# Exploring a nanobody interface with a DUF4286 family protein

The target is a DUF4286 family protein from Ignavibacteriota.

Target sequence: MIRYNVSVSVPQDLVGEWESWMREKHIADVVATGKFISAQLWRVLEPESADSVQFSVEYTAENLAEYEEYRAKYAPALQADHTTIFGTRVTASRRVLSEIQQW

Starting nanobody, numbered sequentially rather than by an antibody scheme: EVQLQESGGGLVQAGGSLRLSCAASGRLDGLYRMGWFRQAPGKEREFVAEINWVIGSTYYADSVKGRFTISRDNAKNTVYLQMNSLKPEDTAVYYCAARFYSSPGGYYWGQGTQVTVSS

Backbone model:
Amino acid sequence: MIRYNVSVSVPQDLVGEWESWMREKHIADVVATGKFISAQLWRVLEPESADSVQFSVEYTAENLAEYEEYRAKYAPALQADHTTIFGTRVTASRRVLSEIQQW
Amino acid sequence: EVQLQESGGGLVQAGGSLRLSCAASGRLDGLYRMGWFRQAPGKEREFVAEINWVIGSTYYADSVKGRFTISRDNAKNTVYLQMNSLKPEDTAVYYCAARFYSSPGGYYWGQGTQVTVSS
Repeated sequence: MIRYNVSVSVPQDLVGEWESWMREKHIADVVATGKFISAQLWRVLEPESADSVQFSVEYTAENLAEYEEYRAKYAPALQADHTTIFGTRVTASRRVLSEIQQW
Repeated sequence: EVQLQESGGGLVQAGGSLRLSCAASGRLDGLYRMGWFRQAPGKEREFVAEINWVIGSTYYADSVKGRFTISRDNAKNTVYLQMNSLKPEDTAVYYCAARFYSSPGGYYWGQGTQVTVSS
């Protein structure tokens, strides 16, 4: 299993808009690519930030090849959708994780 | 090349209903969203409703939630906008829009269809 993690920092005044857009539209668009078997949206409770709220978007791909196809064929359009609305006010960082073991 | 053809616009009294259609033709591989924007005279084009072409999930502007319903017929490559409880403020040119994975940041647009709501 491969986890694609998108860590997102959202200014307080955009949280409502960003969260609604993610829940109602964007995550569904990402899942609709067929490259991920599940998605989760998490709010980060610790650490806290006075000026922003942190979120974690967790996508699970069956294997690395599925993630690599997503990155090459689908990610440019979907990331542009986000950037068009939120520009530089919402920042994101990304990690790709391979599962070692689960308990 | 992608072509989008709107139909169903017209004149209606306030409280009435209209149904818009948009048929897509040409090269449709990579199509992932279709929807509607509108532009009133002197205003910028604004989002109305969108449907994900693959899974059918819908997304609406707050101003139309509960009154408008977007739907699709994948066999006909057509998206519909059912507009109920129309208000004079809904008067605009309505544009069909499509999004493709191959065109980051771009929309394909139809020619538009006029909707006029009289009081």

All structures and effects of sequence changes described here are computed predictions, not measurements.

## Trial 1: I55S

The starting nanobody is the first template, the best design so far. Its I55, in CDR2, rests against target A28 and A32. What does I55S do?

Predicted binding is stronger, and I55S joins the template. S55 only grazes target A32, while binder R33 loses its packing against target K25, and binder Y59 against target W21 and E24. Lost contacts do not readily explain a gain, but a small polar residue may let the loop settle more comfortably.

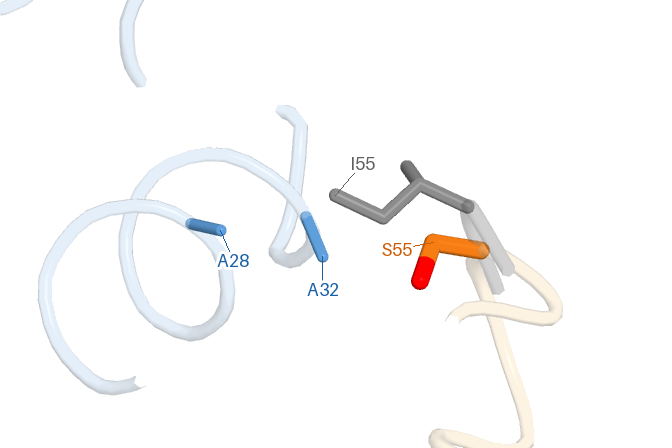
I55S beside target A28 and A32, with the old side chain in gray, the new one in orange and target residues in blue. The close-ups each come from a single predicted structure, whose polar contacts are dashed; the text counts only contacts that most of the models share.

## Trial 2: Y32L+Y101A

Binder Y32, in CDR1, lies against target D29, A77 and L78 and hydrogen-bonds to D81. Binder Y101, in CDR3, contacts target T33, Y74 and L78. How does Y32L+Y101A fare?

The calculation strongly disfavors the pair, and the template stays. The variant cannot be placed reliably on the target. Removing the rings probably strips away packing around target L78, though neither substitution can be blamed alone.

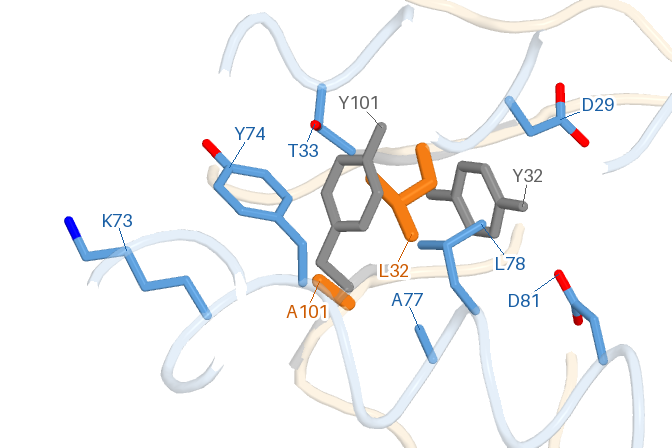
Y32L+Y101A laid onto the template's pose, with target D29, T33, Y74, A77, L78 and D81.

## Trial 3: S55T+Y59V

In the binder's CDR2, S55 grazes target A32 and Y59 leans on target K25. What follows from S55T+Y59V?

Predicted binding is much weaker, so neither is kept. T55 brushes target A28 and A32, and V59 still meets target K25. Binder R33 and V54 gain packing, but binder Y32 loses target A77. These β-branched replacements may shift the fit, although their separate effects are unknown.

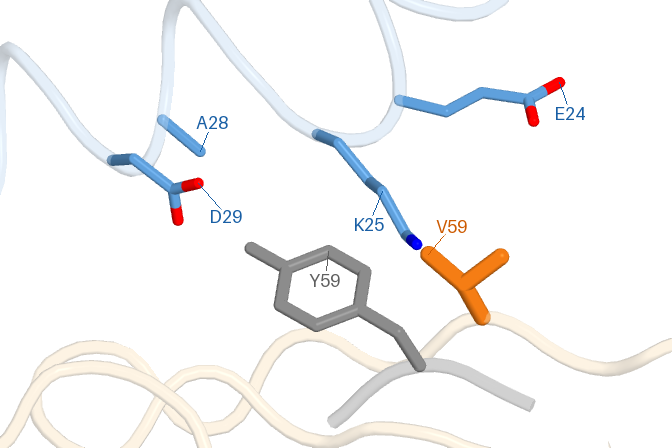
Y59V with target E24, K25, A28 and D29.

## Trial 4: Y101M

The ring of binder Y101 sits against target T33, Y74 and L78. How does Y101M, with its flexible hydrophobic chain, compare?

It is expected to hurt greatly and is set aside. No dependable bound arrangement emerges. Hydrophobic character alone seems insufficient here, perhaps because a flat, rigid ring offers a packing surface that methionine cannot.

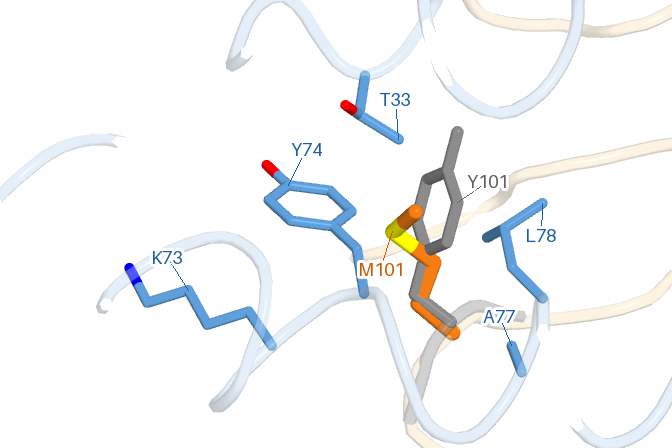
Y101M laid onto the template's pose, with target T33, K73, Y74, A77 and L78.

## Trial 5: Y32W

Binder Y32 contacts target D29, A77 and L78 and hydrogen-bonds to D81. What happens when Y32W enlarges the ring?

The substitution is predicted to diminish binding sharply, so tyrosine stays. W32 lies against target A77, L78 and D81, but the hydrogen bond and the D29 contact are gone. Binder R99 also loses its hydrogen bond to the backbone of target A77. The site probably needs tyrosine's particular size and hydroxyl group.

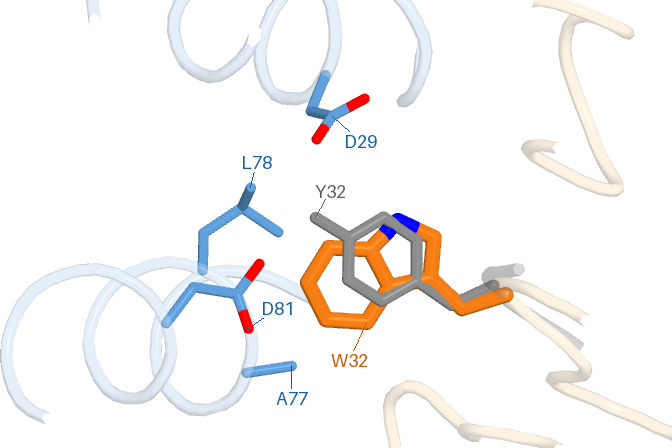
Y32W with target D29, A77, L78 and D81.

## Trial 6: V54L+R99W

Binder V54, in CDR2, just reaches target A32. Binder R99, in CDR3, forms a salt bridge with target D81 and a hydrogen bond to the backbone of A77. What is the effect of V54L+R99W?

The pair is predicted to boost binding, and both enter the template. L54 skims target A32 and T33, while W99 has no consistent partner on the target. Binder E50 gains packing against target K25, and binder Y101 loses target T33.

The contacts do not clearly explain the gain, and neither substitution can take sole credit. Possibly arginine's polar bonds do little to repay the cost of removing water from its charge.

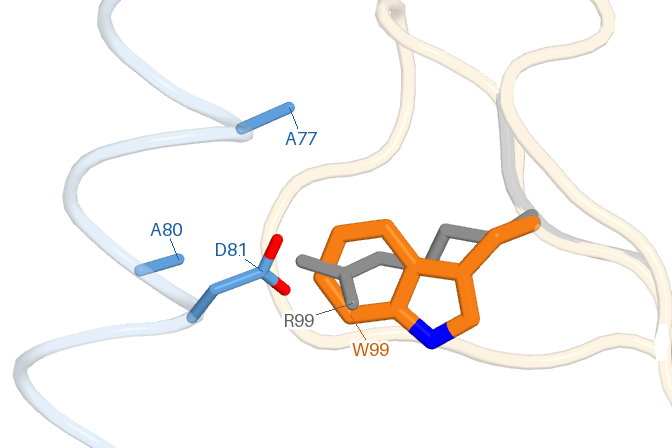
R99W with target A77, A80 and D81.

## Trial 7: S55Q

Binder S55 makes only glancing contact with target A32. What does the longer polar side chain of S55Q bring?

Predicted binding is weaker, and serine remains. Q55 presses more fully against target A32, as isoleucine does in the starting design. Since both are disfavored relative to serine, small size seems to matter more here than polarity or added contact.

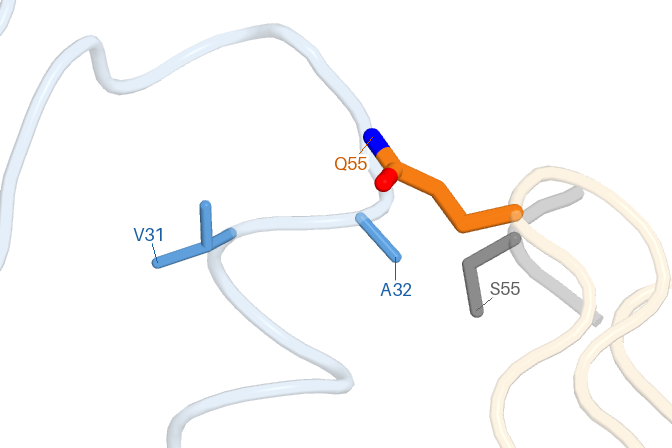
S55Q with target V31 and A32.

## Trial 8: Y32S+F100Y

Binder Y32 now hydrogen-bonds to target D29 and D81 while resting against D29, A77 and L78. Binder F100, in CDR3, brushes target A77. How does Y32S+F100Y turn out?

It is predicted to be very harmful and is dropped. The binder's placement becomes uncertain. Serine has a hydroxyl but lacks tyrosine's reach and ring, a plausible cause, although F100Y may also contribute.

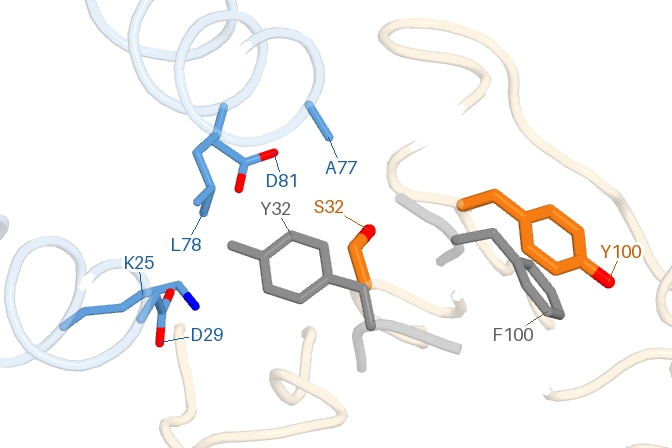
Y32S+F100Y with target K25, D29, A77, L78 and D81.

## Trial 9: S55I+W99R

Binder S55 lightly touches target A32, and binder W99 has no lasting target contact. What happens when S55I+W99R restores the original residues?

Predicted binding is far weaker, so the template stands. I55 regains target A28 and A32, and R99 its bonds to target A77 and D81. Binder R33 gains a salt bridge to target D29. However, binder Y32 loses its hydrogen bond to target D29 and its packing against A77, and binder E50 its packing against target K25. The restored contacts may come at the expense of more valuable ones.

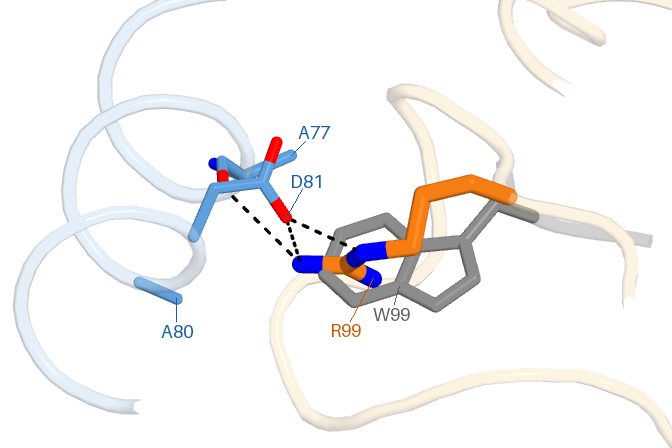
W99R with target A77, A80 and D81.

## Trial 10: E50P+G105E

Binder E50, in CDR2, lies against target K25 and forms a salt bridge with it, close to the like-charged target D29. Binder G105, in CDR3, grazes target A80. What does E50P+G105E do?

The pair is expected to hurt badly and is not kept. No reliable complex is predicted. Proline removes the charge that pairs with target K25 and may distort the backbone, while glutamate may crowd the space beside target A80. Either could be responsible.

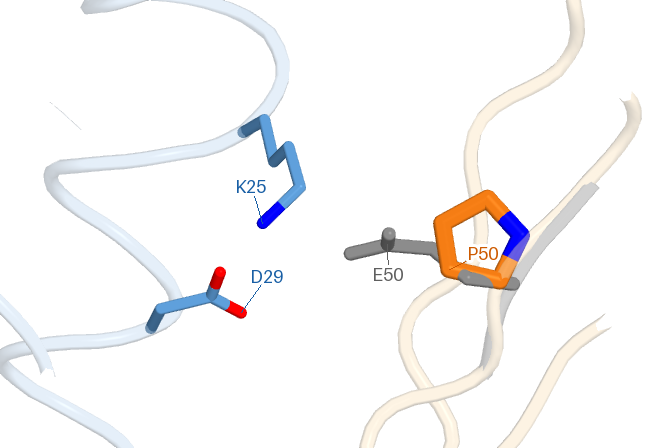
E50P laid onto the template's pose, with target K25 and D29.

## Trial 11: W99N

Binder W99 makes no persistent contact with the target. How does the smaller, polar side chain of W99N compare?

The calculation favors it, and N99 becomes part of the template. Asparagine also lacks a stable target partner, so the contacts do not explain the result. A compact, neutral residue may be easier for CDR3 to accommodate.

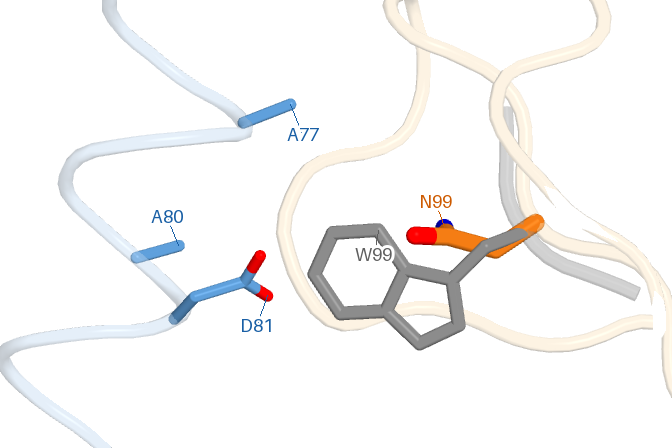
W99N with target A77, A80 and D81.

## Trial 12: P104E

Binder P104, in CDR3, nestles against P76 and A77 in a target helix. What comes of P104E?

The substitution is predicted to diminish binding, so proline stays. E104 finds no steady hold on the target, and binder E50 loses its packing against target K25. A flexible, charged side chain is probably a poor match for this small nonpolar patch.

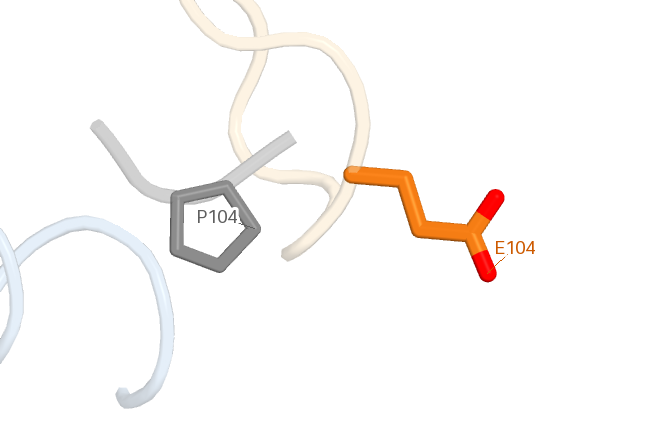
P104E with the template laid onto the new pose and no target residue near enough to draw.

## Trial 13: Y32M+P104V

Binder Y32 hydrogen-bonds to target D29 and D81 and covers A77 and L78, while binder P104 meets target P76 and A77. How does Y32M+P104V fare?

Predicted binding is much weaker, and the pair is discarded. M32 keeps target A77 and L78 but makes no hydrogen bonds, and V104 keeps only target P76. Binder Y101 loses target L78, while binder L54 settles against target A32. The missing bonds to the aspartates are a likely factor, though the substitutions are not tested separately.

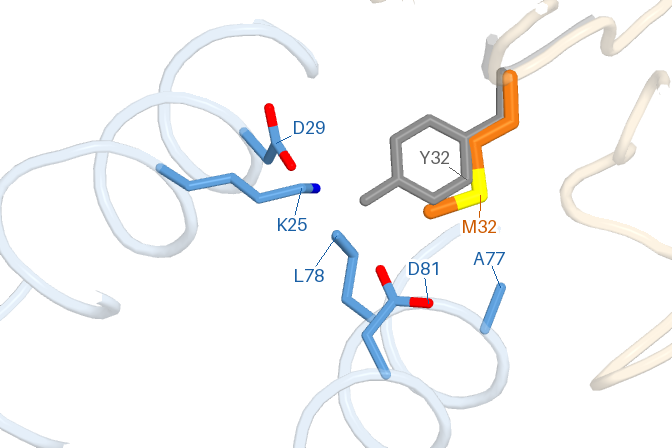
Y32M with target K25, D29, A77, L78 and D81.

## Trial 14: Y101F

Binder Y101 now rests against target Y74 and L78. What happens when Y101F removes its hydroxyl?

The substitution is predicted to be harmless, but with no clear gain the template keeps tyrosine. F101 contacts target T33 and Y74, and binder L54 gains packing against target A32. Set beside Y101M, this suggests that the aromatic ring matters here and the hydroxyl is dispensable.

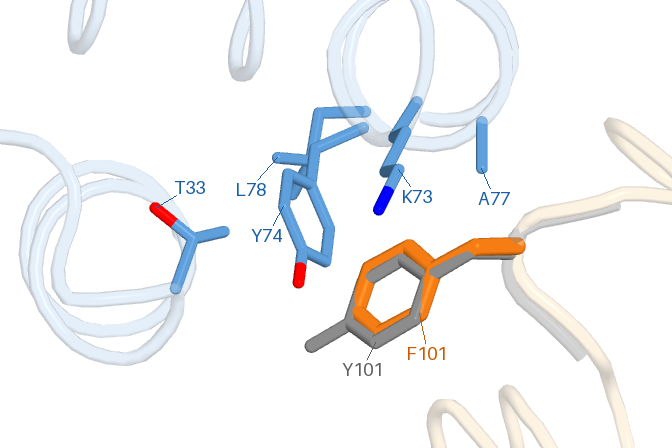
Y101F with target T33, K73, Y74, A77 and L78.

## Trial 15: R33N

Binder R33, in CDR1, forms a salt bridge with target D81 but sits near the positive charge of target K25. What is the net effect of R33N?

It is strongly disfavored by the calculation, and arginine is retained. The variant has no trustworthy position on the target. Short, neutral asparagine cannot form the salt bridge, which apparently outweighs any repulsion from the lysine.

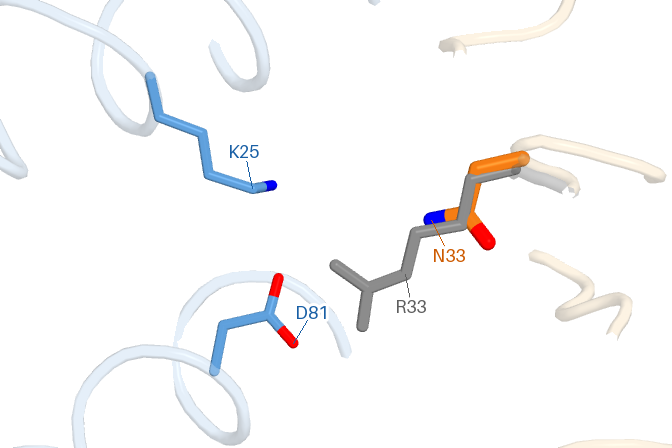
R33N laid onto the template's pose, with target K25 and D81.

## Trial 16: P104R

Binder P104 sits against target P76 and A77. What does a positive charge do here, in P104R?

It is expected to hurt, and the template is unchanged. R104 retains target P76 but not A77, which binder Y101 now contacts. With both glutamate and arginine disfavored, proline's compact shape and backbone rigidity probably matter more than the sign of the charge.

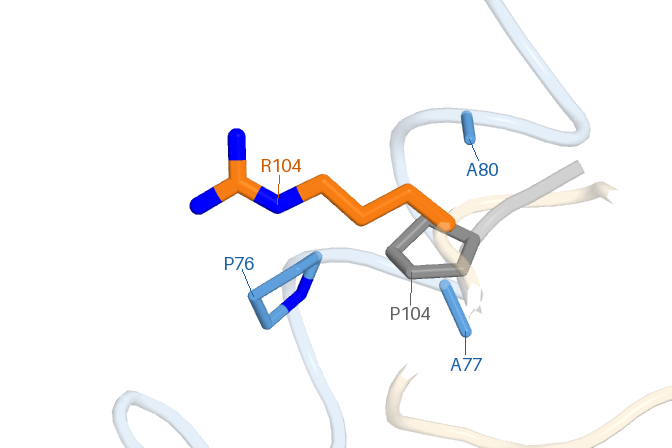
P104R with target P76, A77 and A80.

## Trial 17: G105W

Binder G105 has no side chain and scarcely reaches target A80. How does G105W change things?

Predicted binding is weaker, so glycine stays. W105 does lie against target A80 and T83, so the contacts alone do not account for the loss. The loop may depend on glycine's backbone freedom or have little room for a bulky ring.

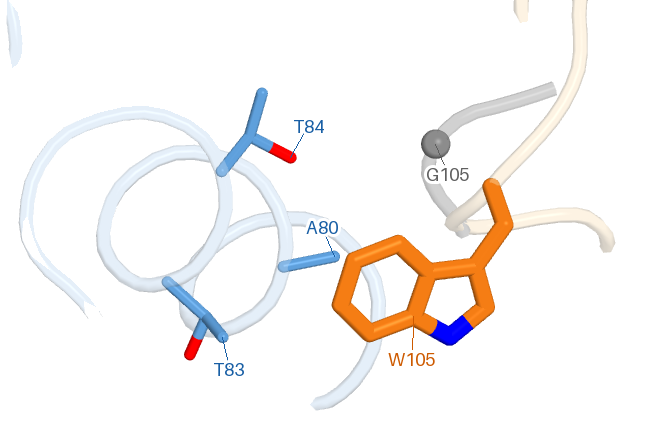
G105W with target A80, T83 and T84.

## Trial 18: N52H

Binder N52, in CDR2, hydrogen-bonds to target D29. What results from N52H?

It is predicted to be very harmful and is not adopted. H52 presses against target D29 and A32 without the hydrogen bond, and binder E50 loses its packing against target K25. Asparagine's amide probably offers the aspartate a donor at a distance and angle that the larger ring cannot match.

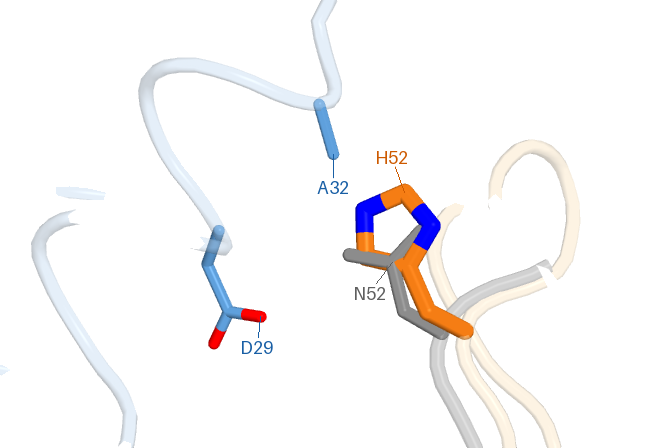
N52H with target D29 and A32.

## The final design

The best design is the template from trial 11, which carries V54L+I55S+R99N relative to the start. Its predicted binding is much stronger than the starting nanobody's, and its interface is modelled with confidence.

Final sequence: EVQLQESGGGLVQAGGSLRLSCAASGRLDGLYRMGWFRQAPGKEREFVAEINWLSGSTYYADSVKGRFTISRDNAKNTVYLQMNSLKPEDTAVYYCAANFYSSPGGYYWGQGTQVTVSS

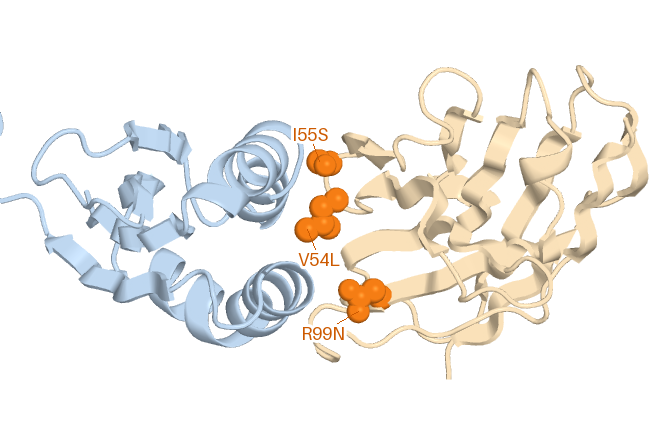
The whole final complex, with the target in pale blue, the binder in pale orange and the side chains of V54L+I55S+R99N as orange spheres.

## What this target wants from a binder

The predictions favor well-placed polar partners for target D29, D81 and K25. On the binder, that means tyrosine at 32 to hydrogen-bond to the aspartates, arginine at 33 to pair with target D81, and asparagine at 52 to bond to target D29. Binder E50 and Y59 engage target K25, although the evidence for keeping them comes only from paired substitutions.

Along the target helix spanning Y74 to L78, the calculation favors rings on the binder: Y32 again, tyrosine or phenylalanine at 101, and proline at 104. At the margins it prefers compact residues, with serine at 55, asparagine at 99 and glycine at 105. The separate contribution of binder L54 is unknown.

The predictions argue against bulk at binder positions 55 and 105, charge at 104, a nonaromatic residue at 101, and any loss of the polar bonds made by 32, 33 and 52. Added contact is a poor guide by itself, since several variants gain contacts yet are predicted to bind more weakly.